Client: The target is a conserved domain protein from Ruminococcus, possibly a single domain of it: MKKRKFTLKTEFGAEKVKFAISEYLESFIPGGGLYLGLMSWDEDLGCWTSYCDVSTNLPETSFLHVPPENAIYIRDDKYWYPALKEILTDEKLAFPTNRKLSSGYCTYDEWILSDKLKEIAEEIE

The starting binder is a nanobody, numbered sequentially along its chain: QVQLQESGGGLVQPGGSLRLSCAASGSTSSVTLYGWYRQPPGKQREWVATIFRDDTTYYADSVKGRFAISRDNAKNTVYLQMNDLKPEDTAVYYCNAYSTKSDSWGQGTQVTVSS

The predicted pose of the binder on its target:
Amino acid sequence: MKKRKFTLKTEFGAEKVKFAISEYLESFIPGGGLYLGLMSWDEDLGCWTSYCDVSTNLPETSFLHVPPENAIYIRDDKYWYPALKEILTDEKLAFPTNRKLSSGYCTYDEWILSDKLKEIAEEIE
Amino acid sequence: QVQLQESGGGLVQPGGSLRLSCAASGSTSSVTLYGWYRQPPGKQREWVATIFRDDTTYYADSVKGRFAISRDNAKNTVYLQMNDLKPEDTAVYYCNAYSTKSDSWGQGTQVTVSS
């Protein structure tokens, strides 16, 4: 059985997480608009709830080149991103292409999702 | 830190082949994946291929079926076999070693595809 749950260790504690994935139906970007998010286990409610949106759907004007297939764009968040990078690469769920894109005053790192991530992530609306 | 040294670039005719090498030294046990990148004249550096420690590989669409990334663990060396080369493959090729704590680059090796 493939591992689907992970421990996200931030400076504020550990969270049990799993991945959520979907496609934006009205994306004009080649390769479609992929959404990737994290869900965390809420012990008080006894269910999975949204933890964060990992990917950002960038406007078409942010792209100088056609994105690679299965690309997503992740903002450098101080709290969850360092811990997430460890999970993504150690578990072979995604890898960085070292391309950065700008939108507004923010910079985003380009990552390629692996086939493994697409198999284990929960598909959502 | 990891040190990387590329070699194997040169001038080749269209349809030809080259094999690039990237020798890795230093703290290589922390590296989770290696990659090849290229910077065409007047353009941004672009991703070409990636290899994980378990030899799982991924390729940019523009090189699929023509290029093959591989590694030799005993030699701490990563290779890029480039076949059926085209003028648009002309670029400086860079090797990259990735870990979450650091990101190391080689100096680059020039590949020129021209008659």

Where do they meet?

Consultant: The site centers on the target's strand residues F95 and P96 and the adjoining T97 and N98, flanked by K92 and a helix bearing K85, E86 and T89. The binder's framework residues Y37, W47 and W105 cover the center, CDR2 meets K92 and F95, and CDR1 and CDR3 reach the helix. Every structure and binding outcome here is a prediction, with no measured affinity behind it.

Client: Each design alters the template, our best so far, beginning with that sequence. What about D54H in CDR2, where the aspartate forms a salt bridge with the target's K92?

Consultant: Predicted binding is reduced. H54 still touches K92, and the binder's Y58 gains a hydrogen bond to the target's D115 backbone, but the salt bridge is gone. A mostly neutral histidine probably cannot replace that charge pairing.

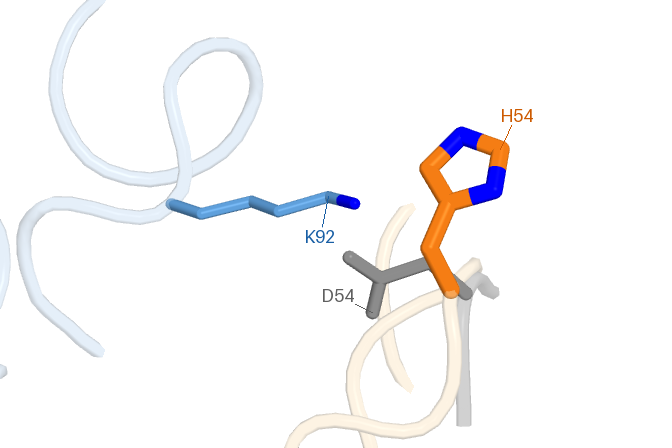
D54H beside K92, with the old side chain gray, the new one orange and target residues blue. Only one of the repeated predictions is pictured each time, with dashes for its possible hydrogen bonds; a bond that most other predictions lack is treated as absent in the text.

Client: And Y98W with T100S, in CDR3? Y98 lies against the target's T89 and P96, and T100 against K85 and E86.

Consultant: That is a predicted gain, and it becomes the template. W98 keeps the tyrosine's partners and also reaches the target's K85 and W111, while S100 keeps the threonine's. The broader ring plausibly fills the space between helix and strands, though neither change is tried alone.

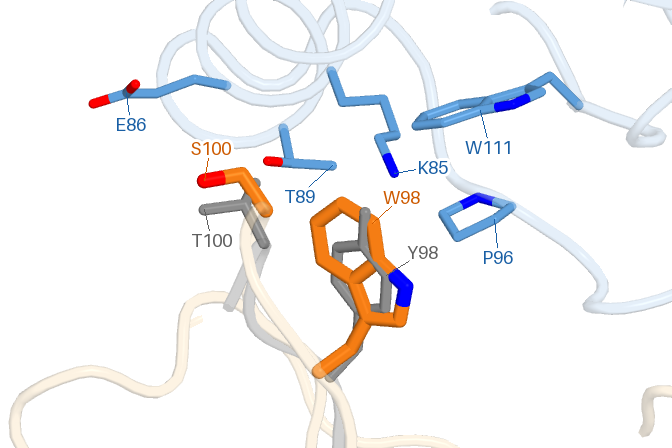
Y98W and T100S with the target's K85, E86, T89, P96 and W111.

Client: How about T28I, in CDR1? The threonine has no steady contact with the target.

Consultant: It gives a predicted loss. I28 makes no steady contact either. The binder's S100 leaves the target's K85 and Y58 regains a contact with S114, but these shifts do not clearly explain the result.

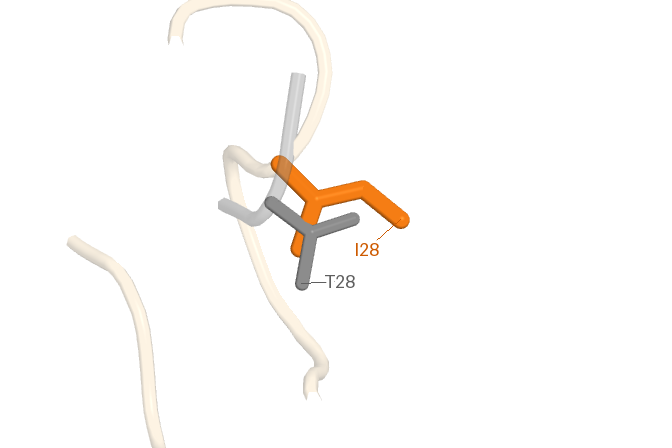
T28I, with no target residue close enough to draw.

Client: Suppose we pair W98Y with S100K. W98 touches the target's K85, T89, P96 and W111, and S100 touches K85 and E86.

Consultant: Predicted binding is greatly reduced. K100 forms a salt bridge with the target's D90, but both positions lose K85 and Y98 falls short of W111. The new charge pair apparently cannot repay the lost packing.

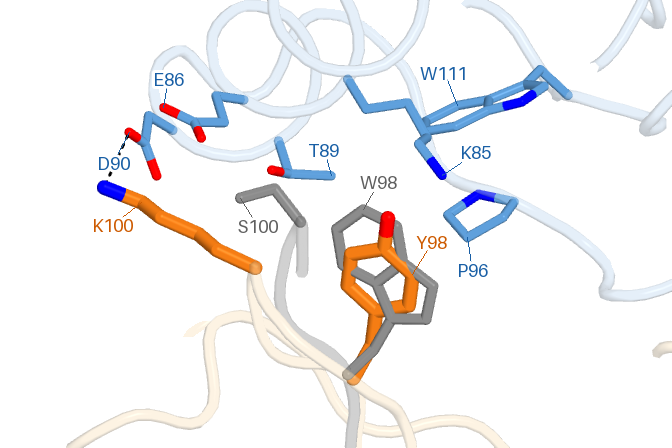
W98Y and S100K with the target's K85, E86, T89, D90, P96 and W111.

Client: What of F52V with D54Y, in CDR2? F52 rests against the target's T89, K92 and F95, and D54 pairs with K92.

Consultant: The predicted loss is large, and no reliable binding arrangement emerges. Removing an aromatic ring and a salt bridge together may leave K92 and its surroundings poorly held.

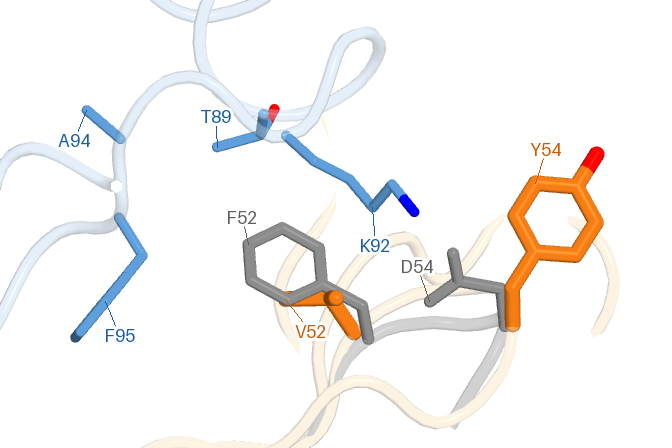
F52V and D54Y laid onto the earlier pose, near the target's T89, K92, A94 and F95.

Client: Take T32Q in CDR1 with Y58L in CDR2. T32 touches the target's T89, and Y58 its F95.

Consultant: Predicted binding is about unchanged, so the template stays. The nanobody docks differently, with L58 against the target's R99 and Q32 grazing P68, E69 and I112. This therefore says little about either change in the original orientation.

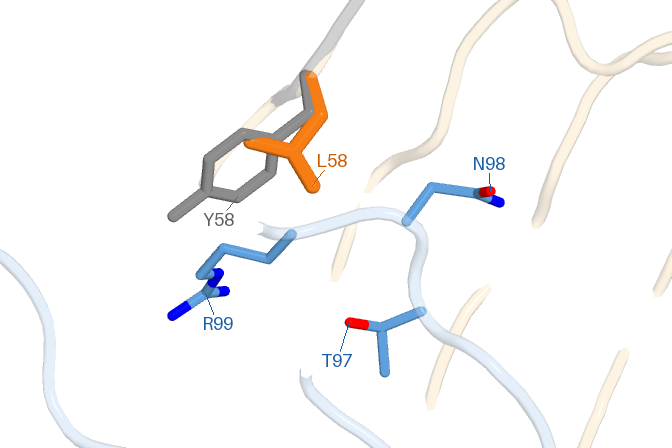
Y58L with the old binder laid onto the new pose, near the target's T97, N98 and R99.

Client: And T28I combined with F52W? T28 is clear of the target, while F52 meets its T89, K92 and F95.

Consultant: Predicted binding is improved, and both changes enter the template. W52 keeps those partners and adds the target's A94, and the binder's Y58 now touches S114 and hydrogen-bonds to the D115 backbone. I28 still has no steady contact and was unfavorable alone, so the gain points to tryptophan, probably through wider nonpolar coverage.

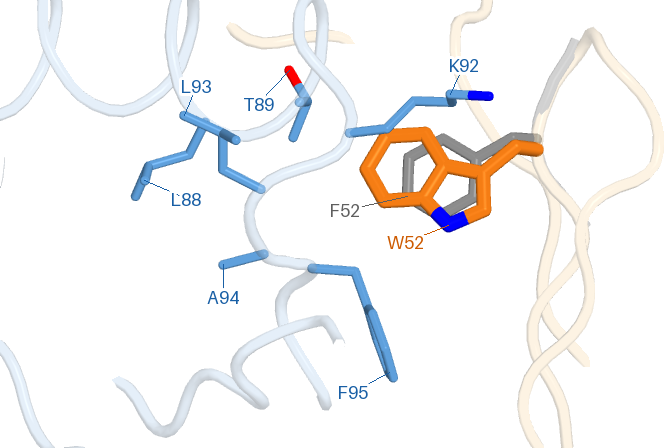
F52W among the target's L88, T89, K92, L93, A94 and F95.

Client: Then W52F with D54Y? W52 spans the target's T89, K92, A94 and F95, beside the bridge from D54 to K92.

Consultant: A large predicted loss follows, with no dependable pose. This sequence differs only by D54Y from the earlier T28I design, which did dock. That implicates tyrosine at 54, perhaps for both its bulk and its missing charge.

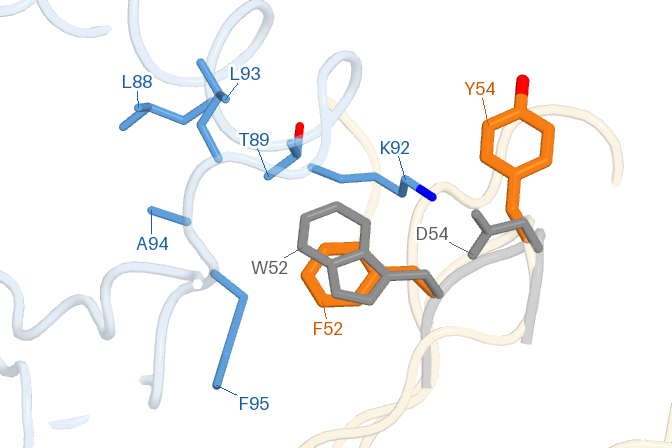
W52F and D54Y laid onto the earlier pose, near the target's T89, K92, A94 and F95.

Client: What do L33M and Y58R do? L33, in CDR1, touches the target's T89, while Y58 contacts F95, S114 and the D115 backbone.

Consultant: Predicted binding drops sharply, and the docking becomes uncertain. Arginine may be a poor substitute for a ring beside F95, but the flexible methionine could share the blame.

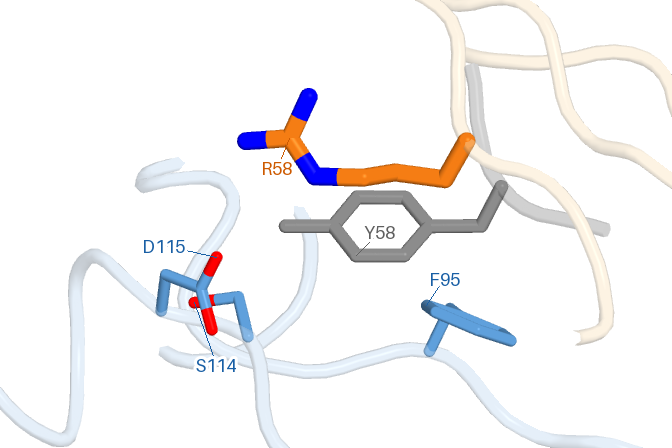
Y58R with the target's F95, S114 and D115.

Client: Consider T56W, in CDR2, where the threonine only brushes the target's K92.

Consultant: Here the predicted loss is large. W56 does lie against K92, but the binder's T50 loses F95, and W52 trades its packing with T89 and A94 for a hydrogen bond to the T89 backbone. The extra bulk seems to dislodge its neighbors.

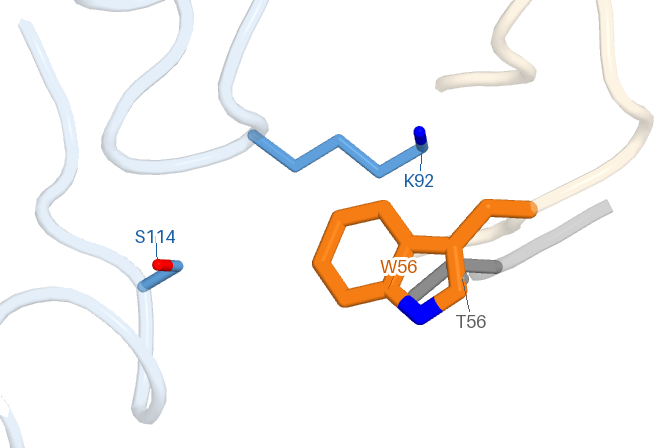
T56W with the target's K92 and S114.

Client: And T32Y? The threonine makes only glancing contact with the target's T89 and D90.

Consultant: Predicted binding is much reduced. Y32 rests against D90 and hydrogen-bonds to it, so the contacts leave the loss unexplained. An added hydrogen bond does not guarantee a better design.

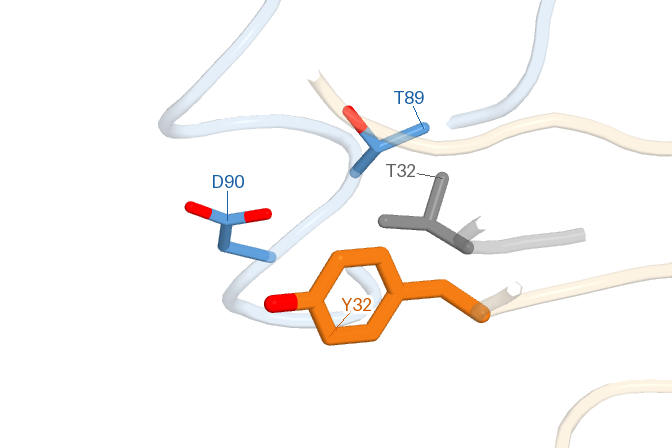
T32Y with the target's T89 and D90.

Client: How does W52K with D103G fare? W52 covers the target's T89, K92, A94 and F95, and D103, in CDR3, skims N98.

Consultant: It shows a large predicted loss and no trustworthy pose. Lysine would remove the ring and put positive charge beside K92, while glycine may loosen CDR3. Either could contribute.

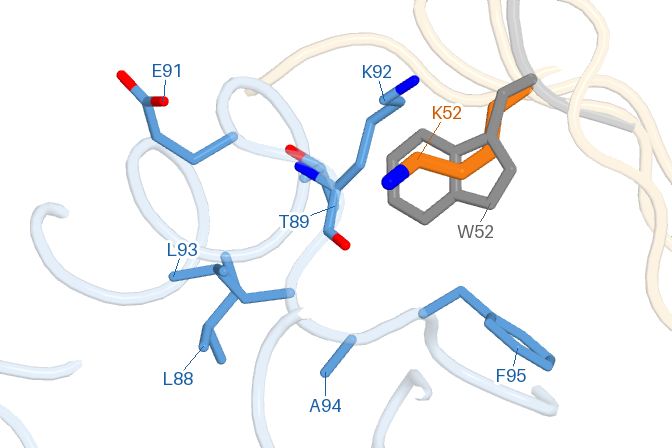
W52K laid onto the earlier pose, near the target's T89, E91, K92, A94 and F95.

Client: What about L33W with T50D? L33 meets the target's T89, and T50, in CDR2, meets F95.

Consultant: Predicted binding falls steeply, leaving no well-defined complex. Tryptophan may crowd the interface, and aspartate would likely pay to bury its charge against F95.

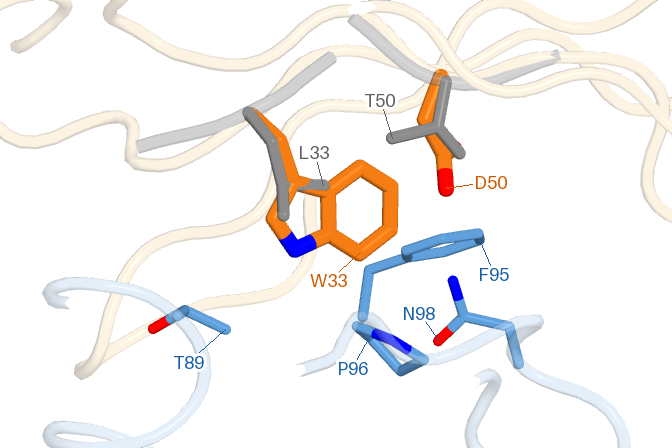
L33W and T50D laid onto the earlier pose, near the target's T89, F95, P96 and N98.

Client: Suppose Y58G and S100G. Y58 contacts the target's F95, S114 and D115 backbone, and S100 touches E86.

Consultant: The pair brings a large predicted loss, without a convincing pose. Glycines strip away side chains at both ends of the site and probably make the loops floppier too.

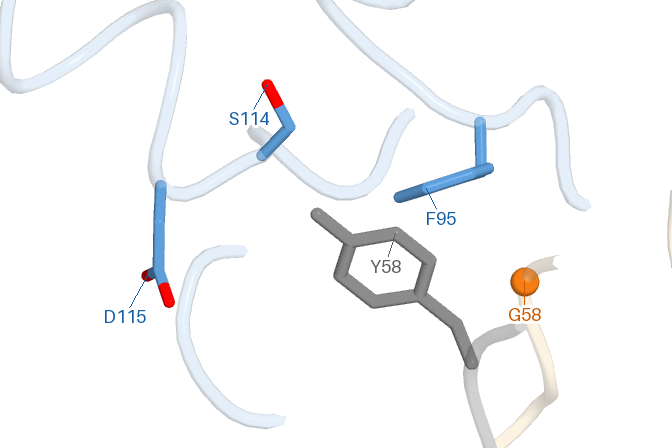
Y58G with the target's F95, S114 and D115.

Client: And T56K with S100K? T56 grazes the target's K92, and S100 lies against E86.

Consultant: Predicted binding is greatly reduced. The binder's K56 and K64 form salt bridges with the target's D115 and E69 respectively, and K100 makes a backbone hydrogen bond with T89. However, W98 loses K85 and W111, suggesting again that new charge pairs do not make up for that packing.

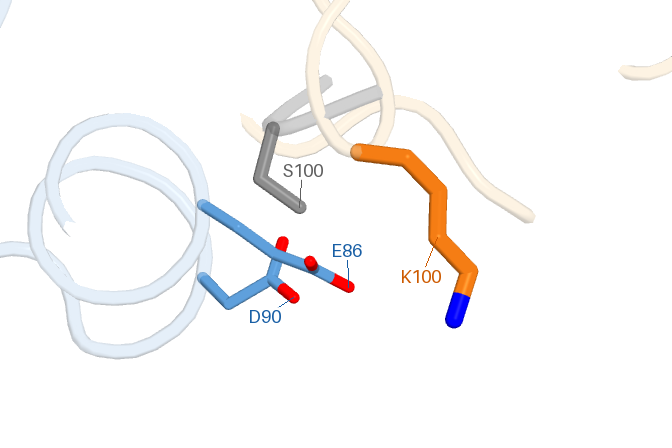
S100K with the old binder laid onto the new pose, near the target's E86 and D90.

Client: What about T50L alone, where the threonine touches the target's F95?

Consultant: The predicted loss is large, and the nanobody has no reliable placement. Leucine suits phenylalanine chemically, so its size or shape is the likelier problem in this central spot.

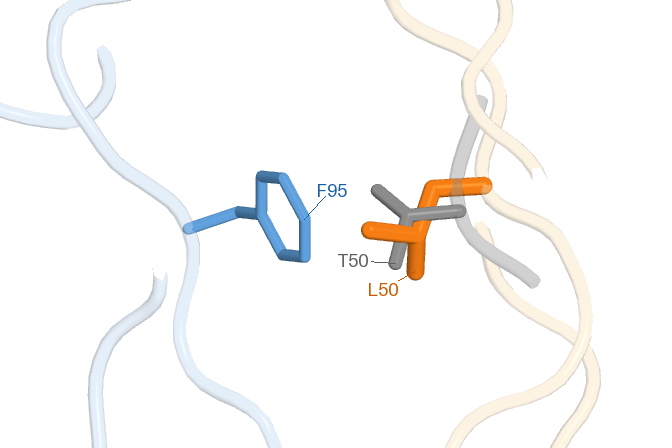
T50L with the target's F95.

Client: And D103N? The aspartate has only a faint contact with the target's N98.

Consultant: That yields a predicted gain and becomes the template. N103 hydrogen-bonds to N98, as the binder's N96 now does, and L33 gains contact with the target's F95. Unlike aspartate, an amide can donate as well as accept hydrogen bonds, which probably suits this polar patch.

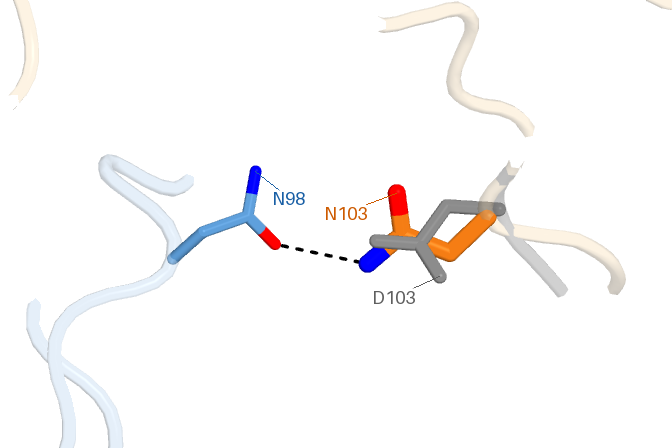
D103N with the target's N98.

Client: What happens with D54N and N103S? D54 has its salt bridge to the target's K92, and N103 its hydrogen bond to N98.

Consultant: Predicted binding is reduced. N54 touches K92 without the bridge, S103 scarcely reaches N98, and the binder's N96 loses its bond there too. W98 gains a hydrogen bond to T89, apparently too little to offset weakening both polar anchors.

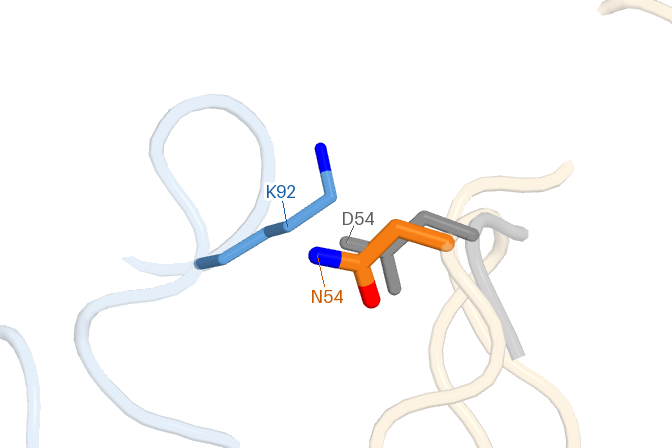
D54N with the target's K92.

Client: How about T56S with Y58W? T56 brushes the target's K92, and Y58 touches F95 and S114 while hydrogen-bonding to the D115 backbone.

Consultant: They give a large predicted loss. S56 hydrogen-bonds to K92 and W58 keeps F95 and S114, but the D115 bond disappears and the binder's L33 and T50 both leave F95. The larger ring may unsettle the center, though its effect is not separated from the serine's.

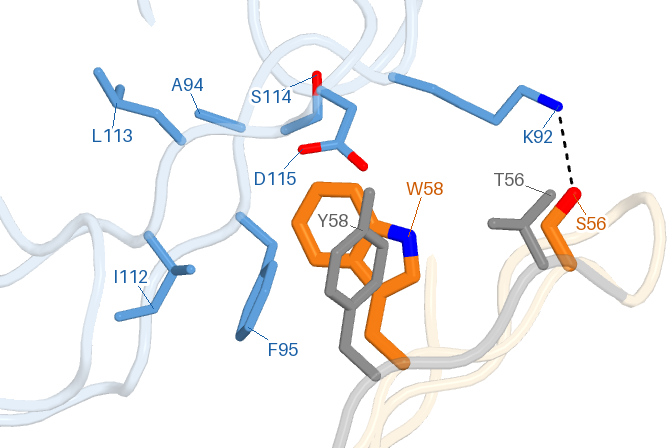
Y58W and T56S with the target's K92, A94, F95, I112, L113, S114 and D115.

Client: Which design is best overall?

Consultant: The one carrying T28I, F52W, Y98W, T100S and D103N, with a large predicted gain over the start and a confidently modelled interface: QVQLQESGGGLVQPGGSLRLSCAASGSISSVTLYGWYRQPPGKQREWVATIWRDDTTYYADSVKGRFAISRDNAKNTVYLQMNDLKPEDTAVYYCNAWSSKSNSWGQGTQVTVSS

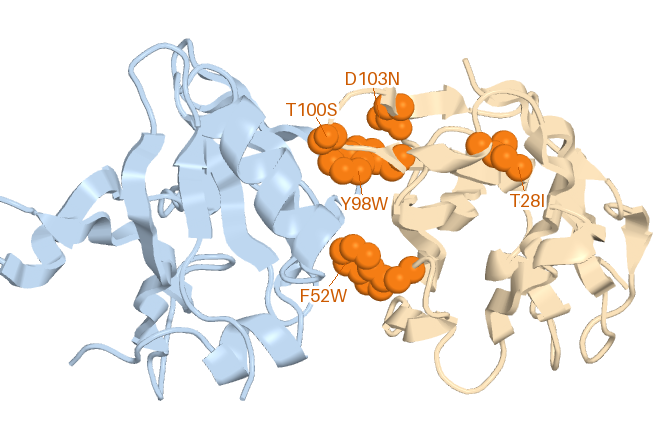
The final complex, with the target pale blue, the binder pale orange and side chains differing from the start as orange spheres.

Client: So what does this target want from a binder?

Consultant: The predictions favor close packing around the target's F95 and P96. Tryptophan at binder position 52 covers T89, K92, A94 and F95, and tryptophan at 98, alongside S100, extends to K85 and W111. The binder's L33, W47, T50 and Y58 surround F95, with Y58 also bonding to the D115 backbone. On the polar side, they favor aspartate at 54 for the target's K92 and asparagine at 103 for its N98, which the binder's Y37, N96 and W105 also hold.

They disfavor removing the charge at 54, leucine at 50, tryptophan at 56 and tyrosine at 32. Designs with lysine at 100 also fare badly, though it never appears alone. Above all, the predictions favor preserving the central packing over adding salt bridges or hydrogen bonds at the rim.